The target is a lipocalin-like domain-containing protein from Bacteroidota.

Target sequence: MLKSRYLLIPCVILMCACGIGTNDPIIGKWQVVKEVNKIKDAKIDTTTIKISNFTYNQFNFKTAKNLEITTKAKKSSYDYSINDRVLRFVADGKTTHYGIQKVDQDSLVLYREENWANTIRISSTLYFKKVE

Starting nanobody, numbered sequentially along the chain: QVQLQESGGGLVQAGGSLRLSCAASGSTDDIFWMGWYRQAPGKEREQVAGIFITGTTYYADSVKGRFTISRDNDTVYLQMNSLKPEDTAVYYCAAAPWGSFLSGGRLYYWGQGTQVTVSS

Predicted structure:
């Protein structure tokens, strides 16, 4: 009958999360090389698909918090977050969501859909390559 | 770059008709929606009618049954019948490119506007 006199010493794990984005593959500039844009029109029971290759559209994850989106029309900057493979940012008072379908050193695939009217669903799948 | 040019505005008596046109030029391949807004003096700009590239249309309640939107390639028309003095406004053509959807749906191309005046 020996009583243990050992105190449990709490394991102090030193976690230094310095250098945001040093190994995050999403950080950097991405050039859209393929867009698959869809309009599902329930009123006339159709789906219209437009595929565009090598567009001018770019997403630049400048920091862990700043996203710059460049289109033919405009360059805009947003504060963004990523949780559970969902990219979120607020544009024009509205939260925008992209599903991150793939991300590695060379490739990024984003998906977004939205209702634009009661009978109209719009979606985009964006395929990116990293810009050096 | 997309440029929108409106035409067809003017002065008309109540009960009359006008047809507005909006011709889109430039890099129009990525436009999926075109439509009309209007702004009366001292009021906010309001949506009047729109048409998707699918052909589906919609209208503000205040113009249903009187206005008809249609599209022929990159030109959109607004046929305005049974005009009322409260339809007096500057009418703007607008177009939504896929780029505006990609960045959260904020960026429209806009025309310069055309005046419609309906006298009582």
């Amino acid at each position: 009958m020996l009583k243990s006199r050992y105190l449990l010493i709490p394991c102090v794990i030193l976690m230094c999360a310095c250098g945001i984005g040093t190994n995050d593959p999403i950080i950097g500039k991405w050039q859209v090389v393929k867009e698959v844009n869809k309009i599902k029109d329930a009123k006339i029971d159709t789906t219209t698909i437009k595929i565009s290759n090598f567009t001018y559209n770019q997403f630049n994850f400048k920091t862990a918090k700043n996203l710059e989106i460049t289109t033919k029309a405009k360059k805009s900057s947003y504060d963004y977050s990523i949780n559970d493979r969902v990219l979120r940012f607020v544009a024009d008072g509205k939260t925008t969501h992209y599903g991150i379908q793939k991300v590695d050193q060379d490739s990024l695939v984003l998906y977004r859909e939205e209702n634009w009217a009661n009978t109209i669903r719009i979606s985009s799948t964006l395929y990116f390559k990293k810009v050096e | 770059q997309v440029q929108l040019q409106e035409s067809g505005g003017g002065l008309v008596q109540a009960g009359g008709s006008l047809r507005l046109s909006c011709a889109a030029s430039g890099s129009t391949d990525d436009i999926f929606w075109m439509g009309w807004y209007r702004q009366a003096p001292g009021k906010e700009r309001e949506q009047v009618a729109g048409i998707f590239i699918t052909g589906t249309t919609y209208y503000a309640d205040s113009v249903k049954g009187r206005f008809t939107i249609s599209r022929d390639n990159d030109t959109v028309y607004l046929q305005m019948n049974s005009l009322k003095p409260e339809d007096t406004a500057v009418y703007y053509c607008a177009a939504a490119p896929w780029g505006s959807f990609l960045s959260g749906g904020r960026l429209y191309y806009w025309g310069q506007g055309t005046q419609v005046t309906v006298s009582s």

Every structure and effect here is a model's prediction, plausible but never measured.

## Round 1

We begin with F52->L and F101->Y in the binder. F52 rests against the target's W116 and I120, while F101, in CDR3, touches target residues R112 to E114, W116 and I122 to S124.

Swapped into the starting design, our first reference, these changes are predicted to impair binding severely. No reliable pose emerges, so we cannot tell which is responsible. We keep neither.

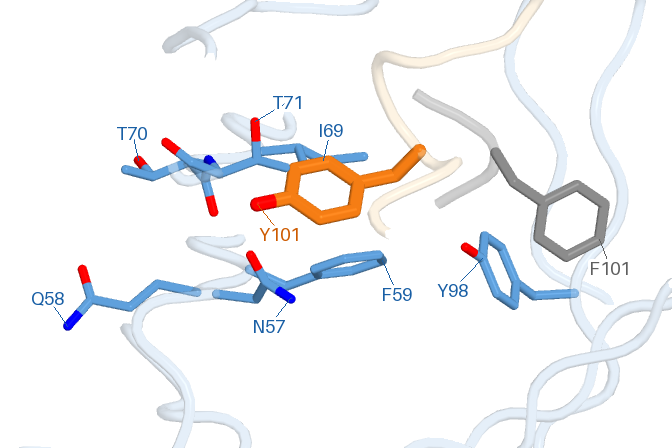
F101->Y laid onto the earlier pose near target N57, F59 and Y98, with the old side chain gray, the new one orange and target residues blue. In every panel, a dashed line is a polar contact in that particular model; the discussion ignores those that don't recur across predictions.

## Round 2

Next come S103->T and Y109->W, both in CDR3. S103 touches target I69 and hydrogen-bonds through its backbone to target Y78; Y109 lies against target A73.

This variant is predicted to bind about equally well. T103 shifts toward the target's F89 and A91, while W109 finds no lasting partner. Gains and losses may cancel, and the reference stays.

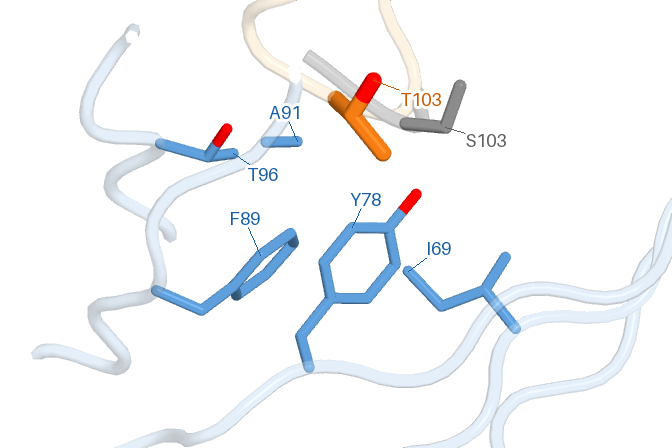
S103->T with target I69, Y78, F89 and A91.

## Round 3

Now we try Y58->E and S103->L. Y58, in CDR2, has no consistent contact, and S103 still sits by target I69.

Once both are in, predicted affinity is higher, and this becomes the reference. L103 nestles against the target's I69, Y78 and F89, a greasy patch that plausibly suits leucine better than serine. E58 only grazes target A117, but we cannot separate the two contributions.

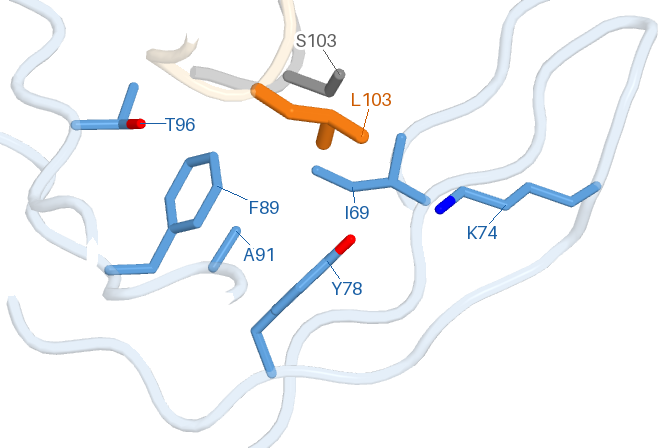
S103->L with target I69, Y78, F89 and T96.

## Round 4

We take W98->N with R106->L. The binder's W98 spreads over target N37 to I39, K50 and I122. Its R106 forms a salt bridge with target E114 and hydrogen-bonds to the backbone of N115 and W116.

Put into the reference, the pair is predicted to weaken binding sharply, leaving no trustworthy pose. Losing a broad ring and a charged hydrogen-bond donor together is probably too much. Both are dropped.

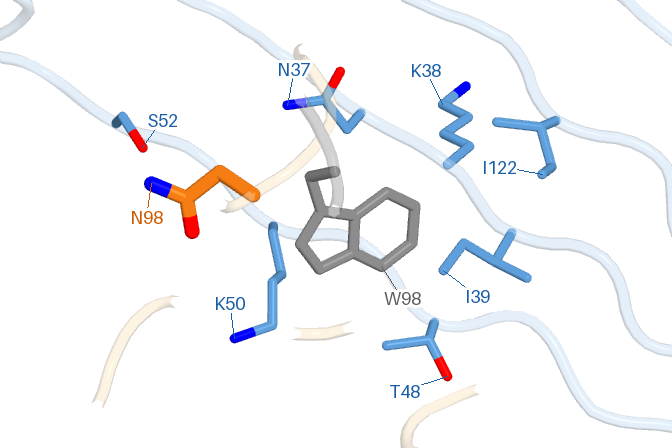
W98->N with target N37, I39, K50 and I122.

## Round 5

Here the changes are F52->Y and Y108->R. F52 covers the target's W116, A117 and I120, and Y108 brushes that same tryptophan.

The variant is expected to bind much as before, so the reference stands. Y52 retains target W116 and I120 and reaches I39, suggesting room for a hydroxyl on the ring. R108 remains marginal.

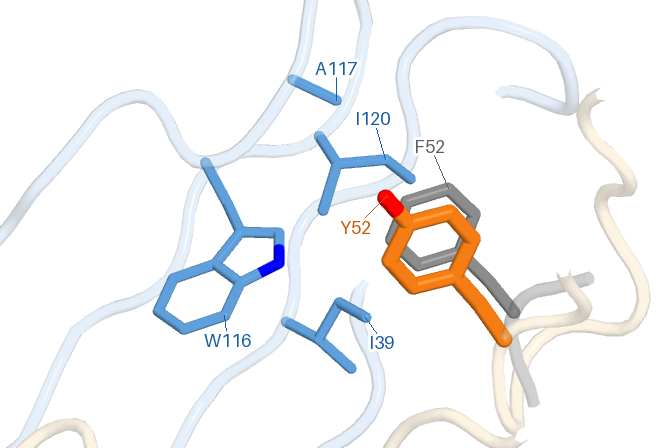
F52->Y with target I39, W116 and I120.

## Round 6

We turn to F32->Y and G104->R. F32, in CDR1, sits against target I39, W116 and I122; G104 makes a backbone hydrogen bond to target T96.

With these in place, modelled affinity is lower, and we discard them. Y32 keeps the same neighbours, but R104 brings positive charge near target K74, and the binder's A96 and F101 lose target W116. Repulsion may contribute.

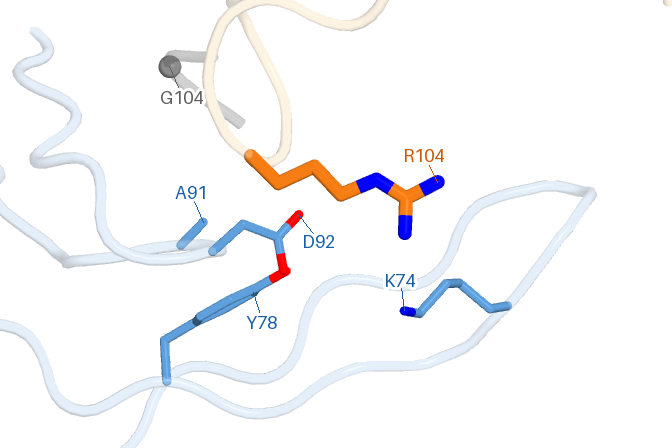
G104->R, with the old binder laid onto the new pose, near target K74, A91 and D92.

## Round 7

This round pairs A96->L with W98->Q. The binder's A96 touches target W116, and W98 spans the surface around target I39 and I122.

Introduced into the reference, they are predicted to impair binding greatly, so neither stays. L96 still meets the tryptophan, but Q98 leaves both isoleucines for target K50 and I51. Both polar replacements for W98 accompany large setbacks, suggesting its ring matters, though neither comes alone.

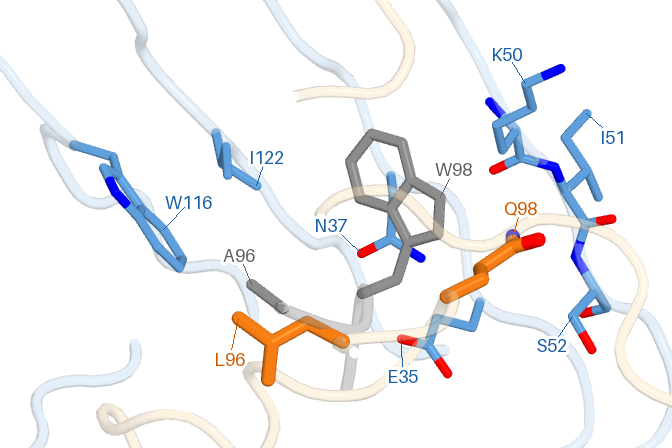
W98->Q and A96->L with target N37, K50, I51 and W116.

## Round 8

Next are G99->S and L102->H in CDR3. G99 has no regular partner. L102 contacts target F59 and L126, with a backbone hydrogen bond to target Y98.

This variant is predicted to bind better, and it becomes the reference. H102 keeps the L126 and Y98 contacts and adds hydrogen bonds to target N37, N57 and S124, polar groups a leucine side chain cannot satisfy. S99 adds a backbone bond to target T71, so both may help.

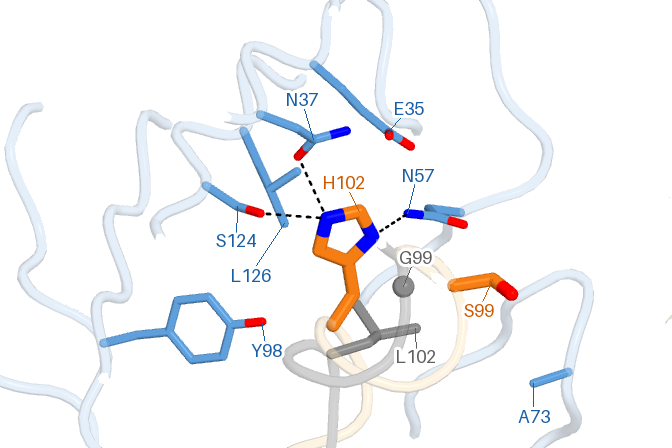
L102->H and G99->S with target N37, N57, S124 and L126.

## Round 9

Now consider W33->Y and L107->F. W33, in CDR1, skims target W116, and L107, in CDR3, leans on target D92.

Once they are in the sequence, computed affinity rises, and we carry both forward. Y33 still only skims the tryptophan, and F107 just reaches target K74. The contacts do not explain this gain.

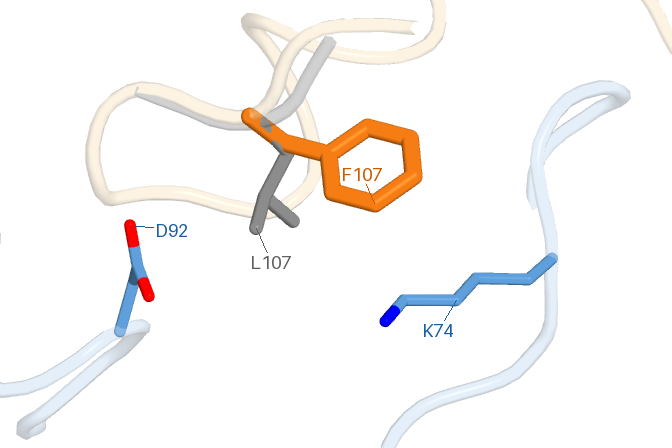
L107->F with target K74 and D92.

## Round 10

We try S99->I and R106->Y. S99 has its backbone bond to target T71, and R106 bonds to the backbone of target N115 and W116.

Swapped in, these changes are predicted to damage binding badly, and we leave them out. I99 touches T71 and Y106 touches W116, but those hydrogen bonds vanish. Nonpolar contact seems a poor substitute, consistent with round 4, though neither round isolates R106.

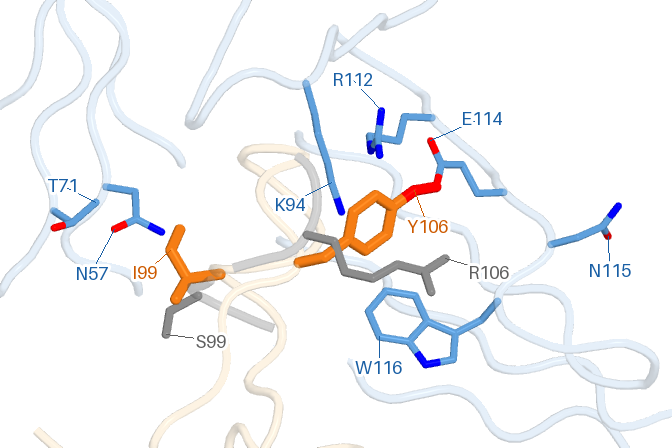
R106->Y and S99->I with target T71, N115 and W116.

## Round 11

The changes are E58->D and H102->L. E58 is at the fringe by target A117, while H102 hydrogen-bonds to target N37, N57 and S124.

The variant is expected to bind worse, so the reference holds. D58 remains peripheral, whereas L102 gives up those side-chain bonds. Together with round 8, this points toward the histidine as the likelier contributor.

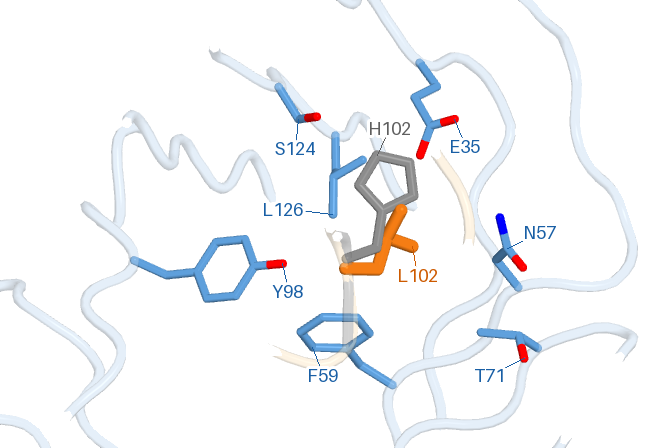
H102->L with target N57, S124 and L126.

## Round 12

Next we combine L103->F and Y109->A. L103 now lies against target I69, T71 and K74, and Y109 against target A73.

With both present, predicted affinity is far lower, and neither is kept. F103 reaches additional target residues, but the binder's S99 and G105 lose backbone bonds to target T71 and T96. The larger ring may displace the loop, although A109 also loses its contact.

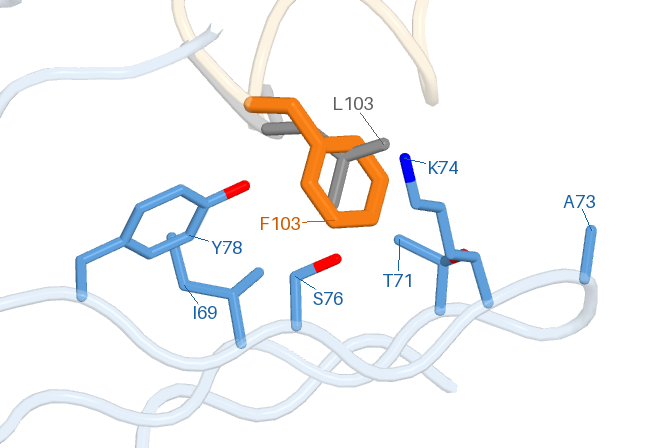
L103->F with target I69, T71, K74 and Y78.

## Round 13

Here F32->Y goes with F101->Y. Both binder phenylalanines touch target W116 and I122, with F101 extending to R112 and its neighbours.

Added to the reference, the pair is predicted to weaken binding, so we set it aside. Y32 keeps its contacts, while Y101 loses target E113, E114, W116 and S123. Its hydroxyl may fit poorly, but F32->Y also appears in round 6's setback and could share the blame.

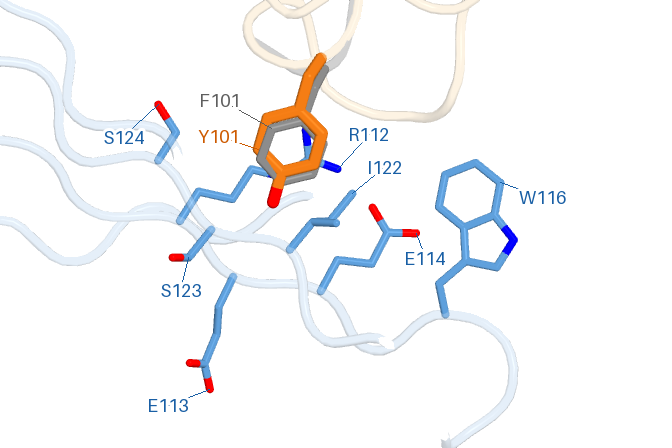
F101->Y with target R112, W116, I122 and S124.

## Round 14

Now come T56->M and G104->L. T56, in CDR2, hydrogen-bonds to target D41 and touches K43 and I120. G104 lightly contacts target F89, A91, T96 and R112.

This variant is predicted to bind much worse, and the reference is unchanged. M56 lacks the hydroxyl for that bond, and L104 points toward target T71 and K74. As with arginine earlier, a bulky side chain at 104 may disturb the loop.

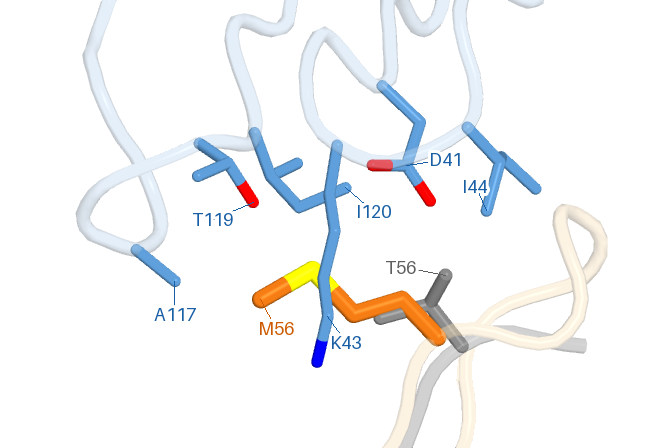
T56->M with target D41, K43 and I120.

## Round 15

We take T54->D and L103->S. T54, in CDR2, touches target I39 and hydrogen-bonds to D41; L103 sits against target I69, T71 and K74.

Once these are in, expected affinity falls steeply, and we keep neither. D54 puts negative charge beside target D41. S103 retains its backbone bond to target Y78 but loses leucine's packing. Repulsion and lost nonpolar contact could both matter.

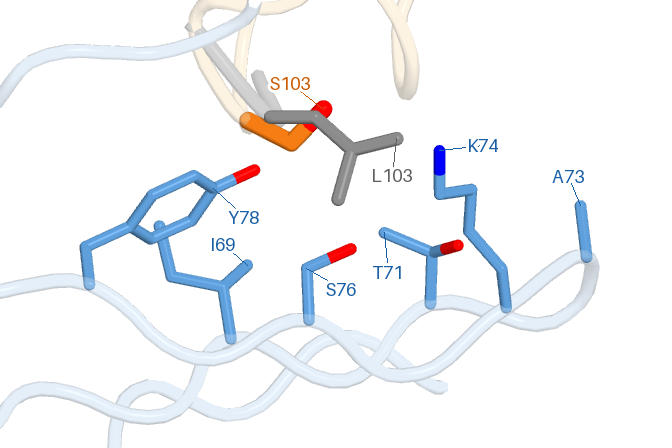
L103->S with target I69, T71, K74 and Y78.

## What this target wants

The best design comes from round 9 and is predicted, with a confident pose, to bind far better than the start. It carries W33->Y, Y58->E, G99->S, L102->H, S103->L and L107->F.

Final sequence: QVQLQESGGGLVQAGGSLRLSCAASGSTDDIFYMGWYRQAPGKEREQVAGIFITGTTEYADSVKGRFTISRDNDTVYLQMNSLKPEDTAVYYCAAAPWSSFHLGGRFYYWGQGTQVTVSS

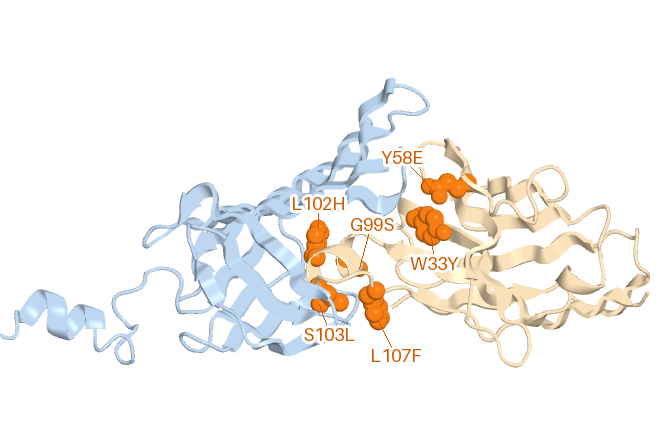
The final complex, with the target pale blue, the binder pale orange and the changed side chains as orange spheres.

Because changes always come in pairs, individual preferences are inferences. The predictions favor aromatic binder residues, F32, F52, W98 and F101, over the target's nonpolar patch of I39, W116, I120 and I122. Tyrosine looks acceptable at 52, but less so at 32 or 101.

Around that core, they favor matched hydrogen bonds: binder T54 and T56 to target D41, H102 to target N37, N57 and S124, and R106 to the target backbone at N115 and W116. They also prefer serine at binder position 99, leucine at 103 and glycine at 104.

They argue against small polar replacements for the binder's W98, extra bulk at its positions 103 and 104, trading away those hydrogen bonds, and placing like charges beside target D41 or K74.